Student: The target is a DUF3892 domain-containing protein from Chloroflexota, possibly just one domain of it: MTVHLPQPEYRDAPRPRHWSRQSQPIAPAEILVDRLQNGWILGKVVKCQRYEYGPGRSVNIYHFTLTSNGETTQIPVHSNPVVRRLIHENNLQIVPLD

The starting nanobody, numbered sequentially along its chain, is: QVQLQESGGGLVQPGGSLRLSCAASGFTSSISAMGWFRQAPGKEREFVAASSSIFGTTNYADSVKGRFTISTDNAKNTVYLQMNSLNSGDTAVYYCAADGGFGYRVRFEDAYAYWGQGTQVTVSS

Structure prediction before any mutation:
Amino acid sequence: MTVHLPQPEYRDAPRPRHWSRQSQPIAPAEILVDRLQNGWILGKVVKCQRYEYGPGRSVNIYHFTLTSNGETTQIPVHSNPVVRRLIHENNLQIVPLD
Amino acid sequence: QVQLQESGGGLVQPGGSLRLSCAASGFTSSISAMGWFRQAPGKEREFVAASSSIFGTTNYADSVKGRFTISTDNAKNTVYLQMNSLNSGDTAVYYCAADGGFGYRVRFEDAYAYWGQGTQVTVSS
């Protein structure tokens, strides 16, 4: 029998509950996680933006669409293992950001 | 099919501790979240705690944070809820729940496809 029970991989730590695009154009991934765990609905399409910050140095930035009570917002986060797992586990469609 | 059976409930004094267990069986796919909910007489069922493999996190209701701990023992296919510093407000039937996979709304009942029968916890002096 393969054991598939969920286990926490990280210690409990306070997570930020606020993010402002004007002061921090890329959100901490914890903002995305907090919103999703508190009832925001994840859109099925994720827009991928490649961001180059040096020669041979680039990172993918994923723009997630979240909705709650008719309100829709976009949360840009750096690619990281949590974000990539979210995309994979929920079969989200990745498209280029225009 | 996934079946969940809770145990470990009982009568305890205020300030005391209990450990609830939830034995899981019948897996056909990965479970991405396990949660505990509770329902006091005459009240709606409310979220208590959850563990998520997608996020690698635990989540707790504010009323239990710092007192309750969710954990797992994969060798026994069992999820635990360690409940410390119990008070009368913790009296309820406690339910274990598991999602059907790919869930992220861990604080909400509709994220969970499978439910146990519940175990009674009574805190009285």

Where is the site?

Tutor: It spans the target's helical residues V33, L36, Q37, N38, V82, R85, L86, E89 and N90, and loop residues R11, D12 and G39 to L42. All structures and outcomes here are computed predictions, untested by experiment. The starting nanobody has no reliable pose.

Student: What does S51R/V106T do, in CDR2 and CDR3?

Tutor: It is predicted to bind worse. It adds a charge and a hydroxyl, but neither design docks convincingly, so the comparison is uncertain.

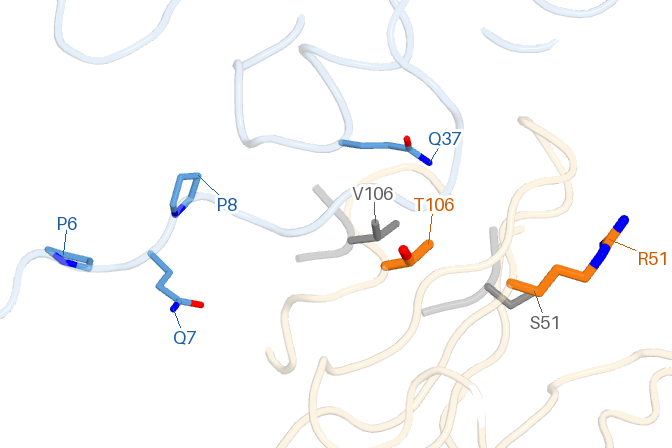
S51R/V106T near target P6, Q7, P8 and Q37, with old side chains gray, new ones orange and target residues blue. The close-ups each come from a single predicted structure, whose polar contacts are dashed; the text follows the consensus of the predictions, so the two can differ.

Student: And S32I/S51Y/Y104L, one replacement in each CDR?

Tutor: Predicted affinity decreases. Two serines grow and an aromatic ring goes, but without a trustworthy pose, contacts cannot explain the result.

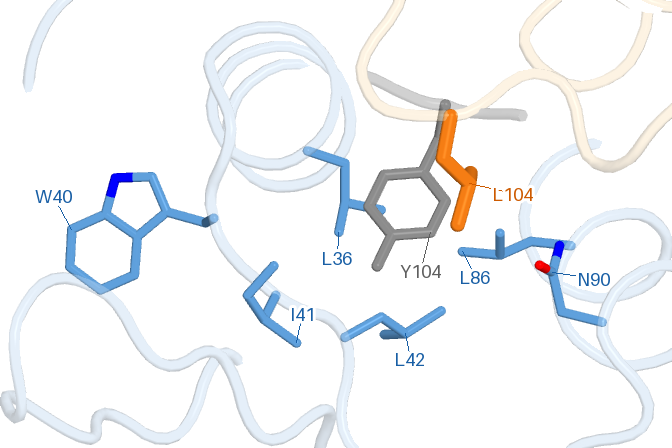
Y104L beside target L36, L42, L86 and N90.

Student: What about I31F in CDR1?

Tutor: Swapping the branched chain for a ring is predicted to be deleterious, though the placement remains uncertain.

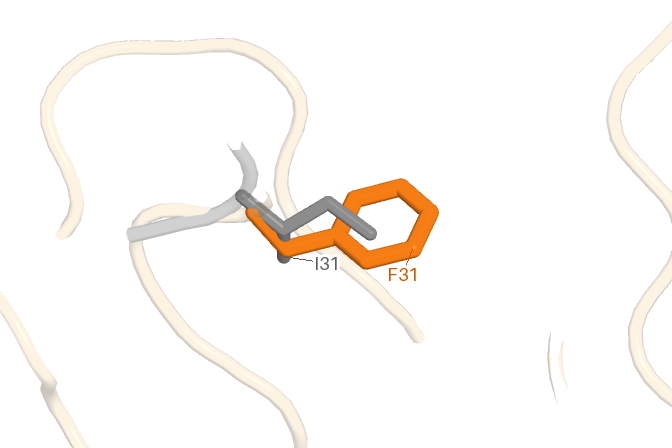
I31F, with the old binder laid onto the new pose and no target residue close enough to draw.

Student: S52N/F102Y, in CDR2 and CDR3?

Tutor: Predicted affinity is lower. The amide and hydroxyl have no dependable partners to examine, and the start remains the working design.

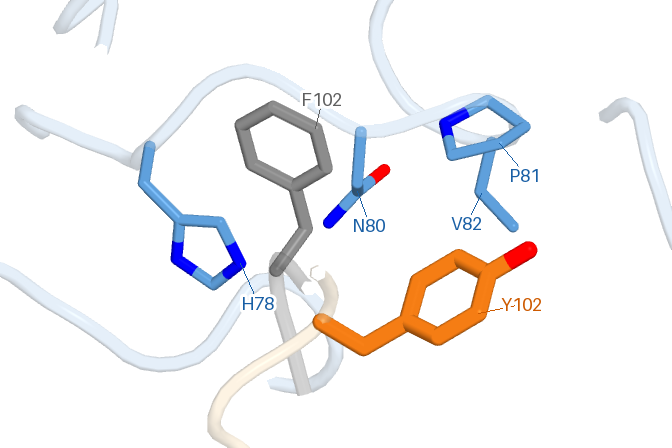
F102Y near target H78, N80, P81 and V82, with the old binder laid onto the new pose.

Student: How about S32K/R107K, in CDR1 and CDR3?

Tutor: This mutant is predicted to bind better and becomes the working design. A well-defined pose appears. Binder K32 forms a salt bridge with target E89, lies against it and hydrogen-bonds to its backbone, while binder K107 hydrogen-bonds to target N38. Lysine offers reach and a complementary charge that serine lacks, but either replacement could be responsible.

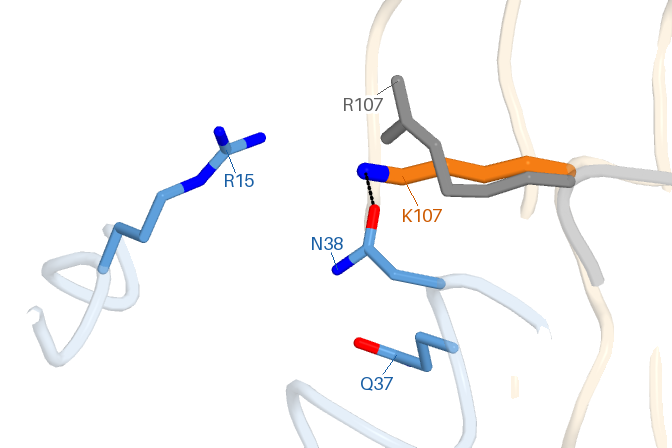
R107K beside target R15, Q37 and N38.

Student: What happens with I31R/F55I/G56L, across CDR1 and CDR2?

Tutor: Predicted affinity decreases, and the pose becomes unreliable. In the working design, binder I31 rests on target L5 and P6, and F55 fills a largely hydrophobic patch of target V33, L36, Q37, V82 and L86. The backbones of binder I31 and G56 hydrogen-bond to those of target H4 and E9, respectively. Losing the ring or crowding the glycine's position might disturb this arrangement.

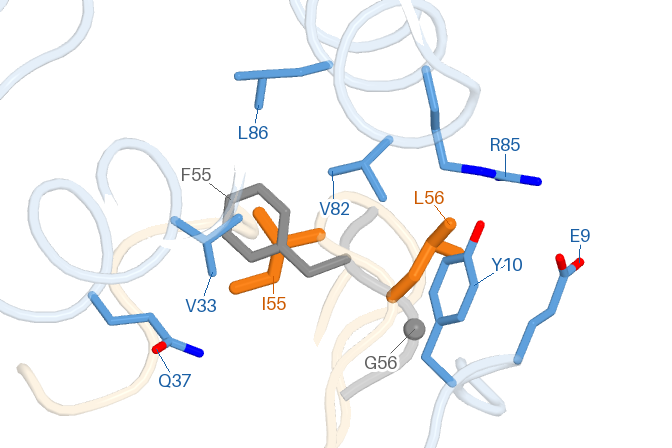
F55I/G56L among target E9, V33, Q37, V82 and L86.

Student: And T28K/A33T in CDR1?

Tutor: It is predicted to be neutral, so the working design stays. Before and after, these positions only graze target V3 and P6, respectively. Elsewhere, binder R105 gains a hydrogen bond to the target's G39 backbone, while binder K32 and F102 lose theirs to target E89 and N90, perhaps an even trade.

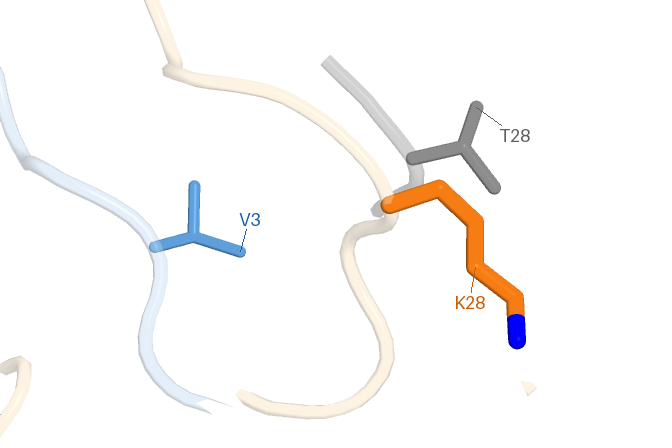
T28K beside target V3.

Student: What of S29R/N59G/F108W?

Tutor: It is predicted to bind much worse, with no credible pose. Binder S29 in CDR1 only brushes target V3, but N59 in CDR2 hydrogen-bonds to target Q37, and F108 in CDR3 covers target N38 and G39. Glycine cannot make that side-chain bond, and tryptophan may be too bulky.

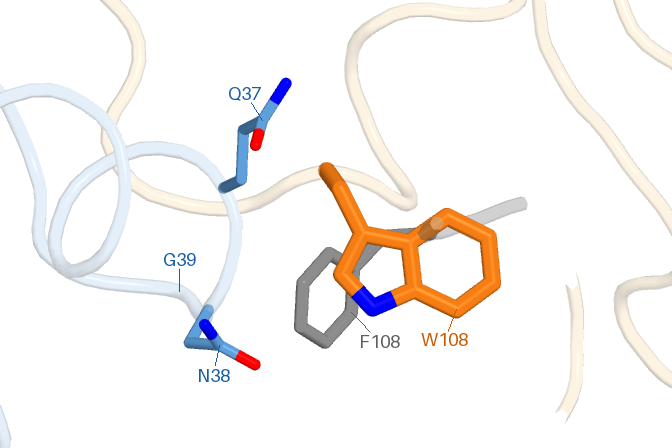
F108W near target Q37, N38 and G39, with the mutant laid onto the earlier pose.

Student: I54Y, in CDR2?

Tutor: Predicted affinity falls sharply. Binder I54 sits against target L86 and E89, and its backbone hydrogen-bonds to target R85. With tyrosine the pose is no longer dependable, suggesting that this version of the loop accommodates the ring poorly.

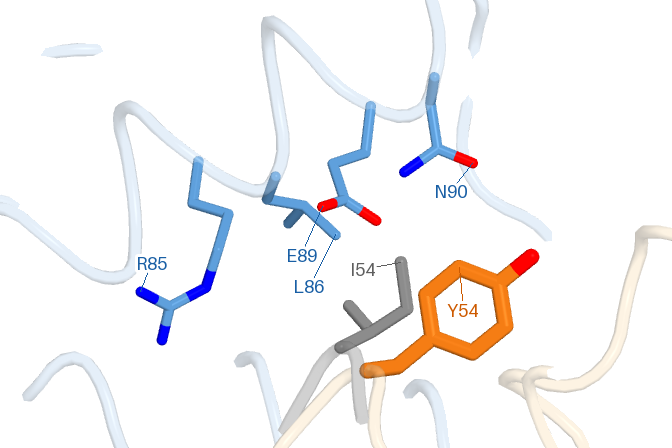
I54Y beside target R85, L86, E89 and N90.

Student: And F55P next door?

Tutor: That is predicted to be strongly deleterious, and the docking becomes uncertain. Proline cannot span the patch around target V33, V82 and L86 as phenylalanine does, and it also constrains the backbone. This single replacement shows that F55 matters to the prediction.

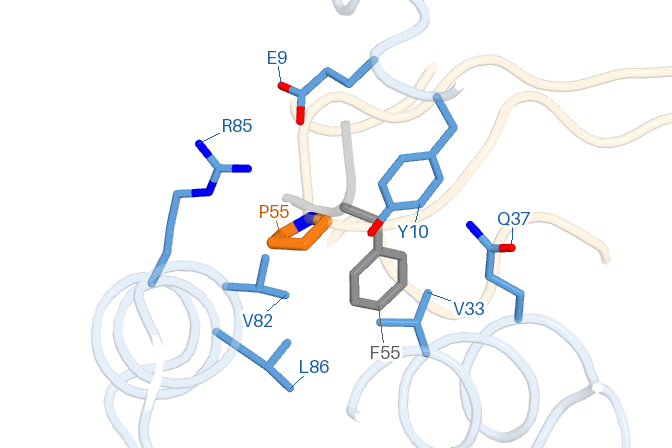
F55P near target V33, Q37, V82 and L86.

Student: What about I31T/K32S/Y104I?

Tutor: Predicted affinity is far lower, with no settled pose. Serine gives up the salt bridge to target E89, threonine offers less nonpolar surface to target L5 and P6, and isoleucine replaces a ring nestled against target L36, L42 and N90. Any of these could contribute.

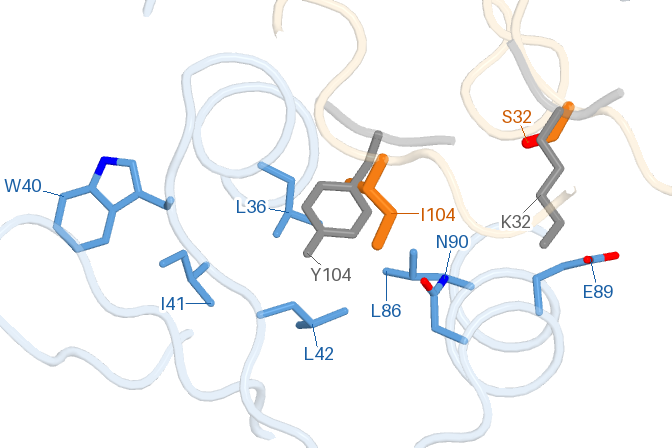
Y104I and K32S with target L36, L42, L86, E89 and N90.

Student: I54V/R105G?

Tutor: The pair is predicted to bind much worse, and again the pose dissolves. Valine has less reach toward target L86 and E89. Binder R105 only skims target L36 and I41, but glycine might loosen CDR3.

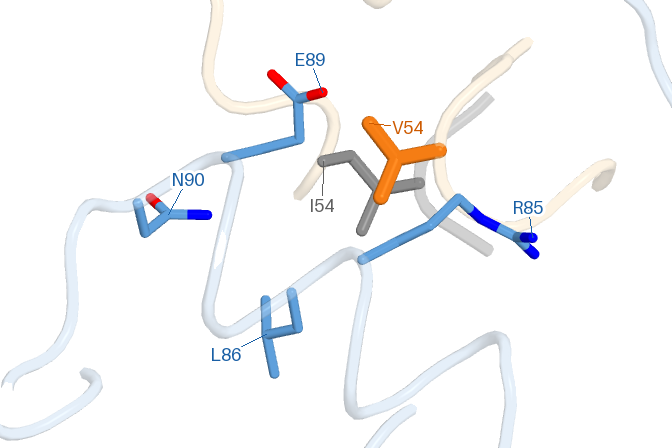
I54V near target R85, L86 and E89, with the mutant laid onto the earlier pose.

Student: What does G101R do in CDR3?

Tutor: Predicted affinity increases, making this the working design. The glycine has no consistent contact, and the arginine just reaches target E89 and N90. Binder T57 gains contact with target Y10, while binder K32 loses its bond to the target's E89 backbone and V106 leaves target Q37. Positive charge near E89 may help, but these contacts do not clearly explain the gain.

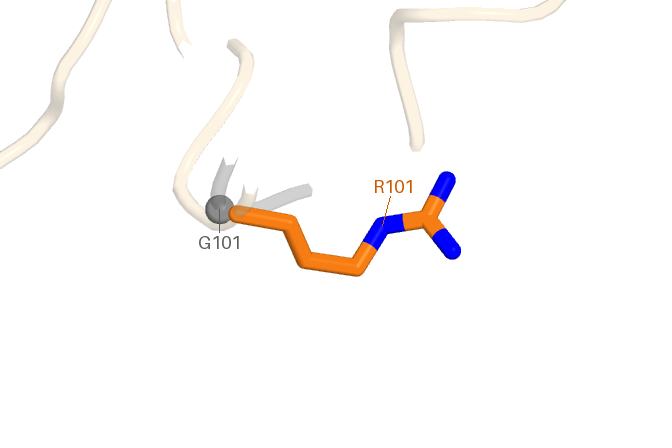
G101R, with no target residue close enough to draw.

Student: And I54Y on this background?

Tutor: Once more it is predicted to bind much worse. The isoleucine's packing against target L86 and E89 gives way to an uncertain pose, so binder R101 evidently does not make tyrosine acceptable.

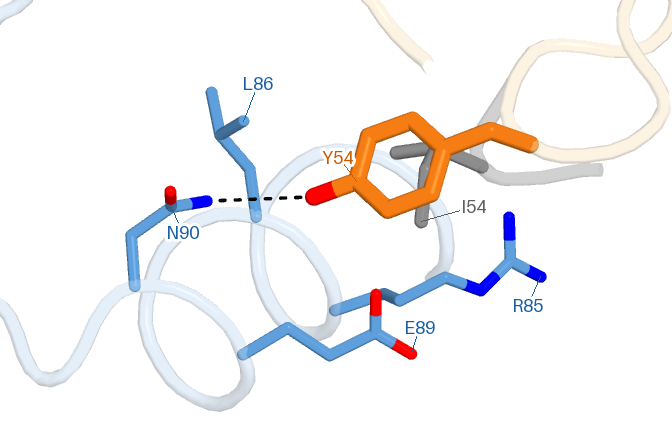
I54Y with target R85, L86, E89 and N90.

Student: How does S53N/F55S/Y104W fare?

Tutor: Predicted affinity decreases greatly, and no reliable pose remains. Binder S53 lies against target P6, where asparagine needs more room. Serine at 55 strips the ring from the hydrophobic patch, and tryptophan at 104 may crowd target L36 and L42. Their effects cannot be separated.

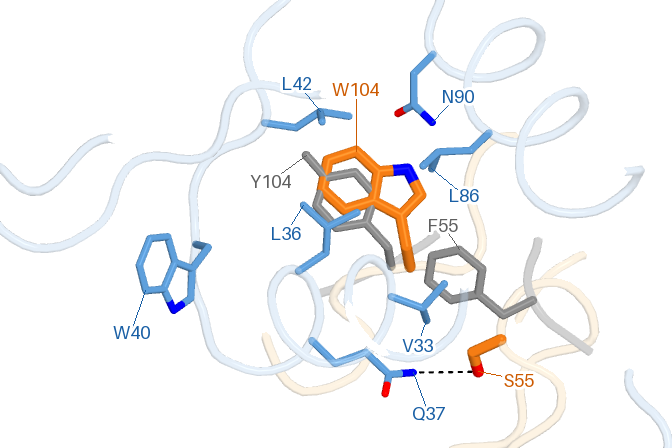
Y104W and F55S among target V33, L36, Q37, L42, L86 and N90.

Student: What about S52H/I54Y/R101K?

Tutor: It is predicted to bind much better and becomes the working design. Binder Y54 packs against target R85 as well as L86 and E89, where isoleucine covers the latter two. Binder H52 only grazes target Q37, losing serine's light touch on P6, and binder K101 brushes only target N90.

In CDR3, F102 and Y104 gain packing on target I41, and R105 hydrogen-bonds to the target's G39 backbone. Binder G56, T57 and F102 lose their links to target E9, Y10 and N90, respectively. Since I54Y alone is predicted to be deleterious, H52, K101 or both may let the loops settle differently around the ring.

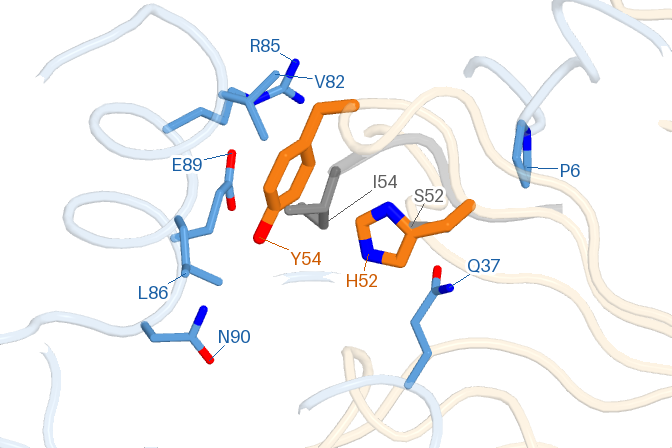
I54Y and S52H with target P6, Q37, R85, L86 and E89.

Student: And S29P/S51G/R105L?

Tutor: Predicted affinity is much lower, and the pose is in doubt. Neither serine has a lasting target contact, though proline and glycine could reshape their loops. Binder R105 now lies along target G39 and I41, and leucine's side chain cannot hydrogen-bond to the G39 backbone.

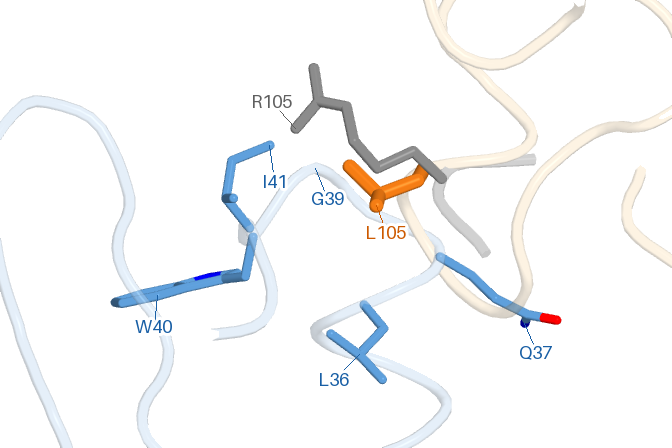
R105L near target L36, G39 and I41, with the mutant laid onto the earlier pose.

Student: What happens with Y54I/Y104I?

Tutor: It is predicted to be strongly deleterious, although a pose survives. Binder I54 retains only target R85. Binder I104 touches target L36 and L86, giving up tyrosine's packing on I41, L42 and N90 and its hydrogen bond to the L42 backbone. Binder F102 shifts from target I41 to L86 and E89, while binder K32 loses its salt bridge and sits near the like-charged target R85. The two rings together seem to hold the interface in register.

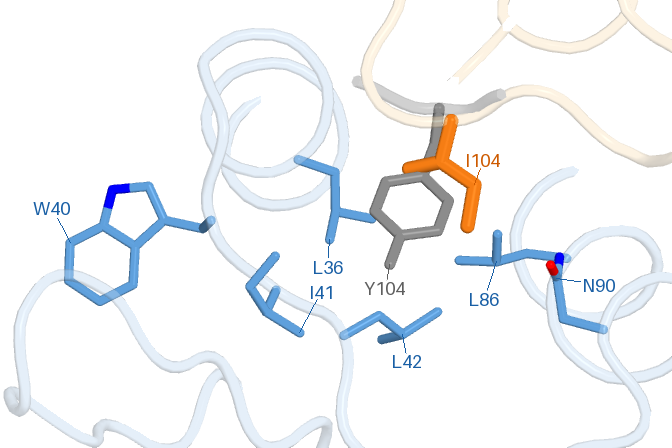
Y104I among target L36, I41, L42, L86 and N90.

Student: Which design comes out best overall?

Tutor: The one carrying S32K/S52H/I54Y/G101K/R107K, which is predicted to bind far better than the start and has a confidently modelled interface: QVQLQESGGGLVQPGGSLRLSCAASGFTSSIKAMGWFRQAPGKEREFVAASHSYFGTTNYADSVKGRFTISTDNAKNTVYLQMNSLNSGDTAVYYCAADGKFGYRVKFEDAYAYWGQGTQVTVSS

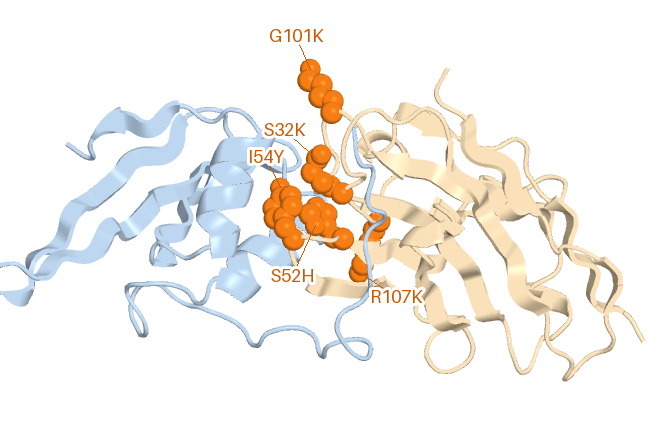
The whole final complex, with the target pale blue, the binder pale orange and side chains that differ from the start as orange spheres.

Student: So what does this target want from a binder?

Tutor: The predictions favor an aromatic core. Binder F55 covers target V33, Q37, V82 and L86, while Y104 lies on target L36, I41, L42 and N90 and hydrogen-bonds to the L42 backbone. Tyrosine at 54 suits target R85, L86 and E89, but is favored only alongside H52 and K101.

Around that core, they favor a positive side chain at binder 32 facing target E89, and hydrogen bonds from binder T57, R105 and K107 to target Q37, G39 and N38, respectively. Binder F102, V106 and F108 add nonpolar packing. Most of these positions are never changed alone, so their individual roles are inferred.

The predictions argue against shrinking F55, replacing Y104, removing the charge at 32, or introducing Y54 without its accompanying replacements.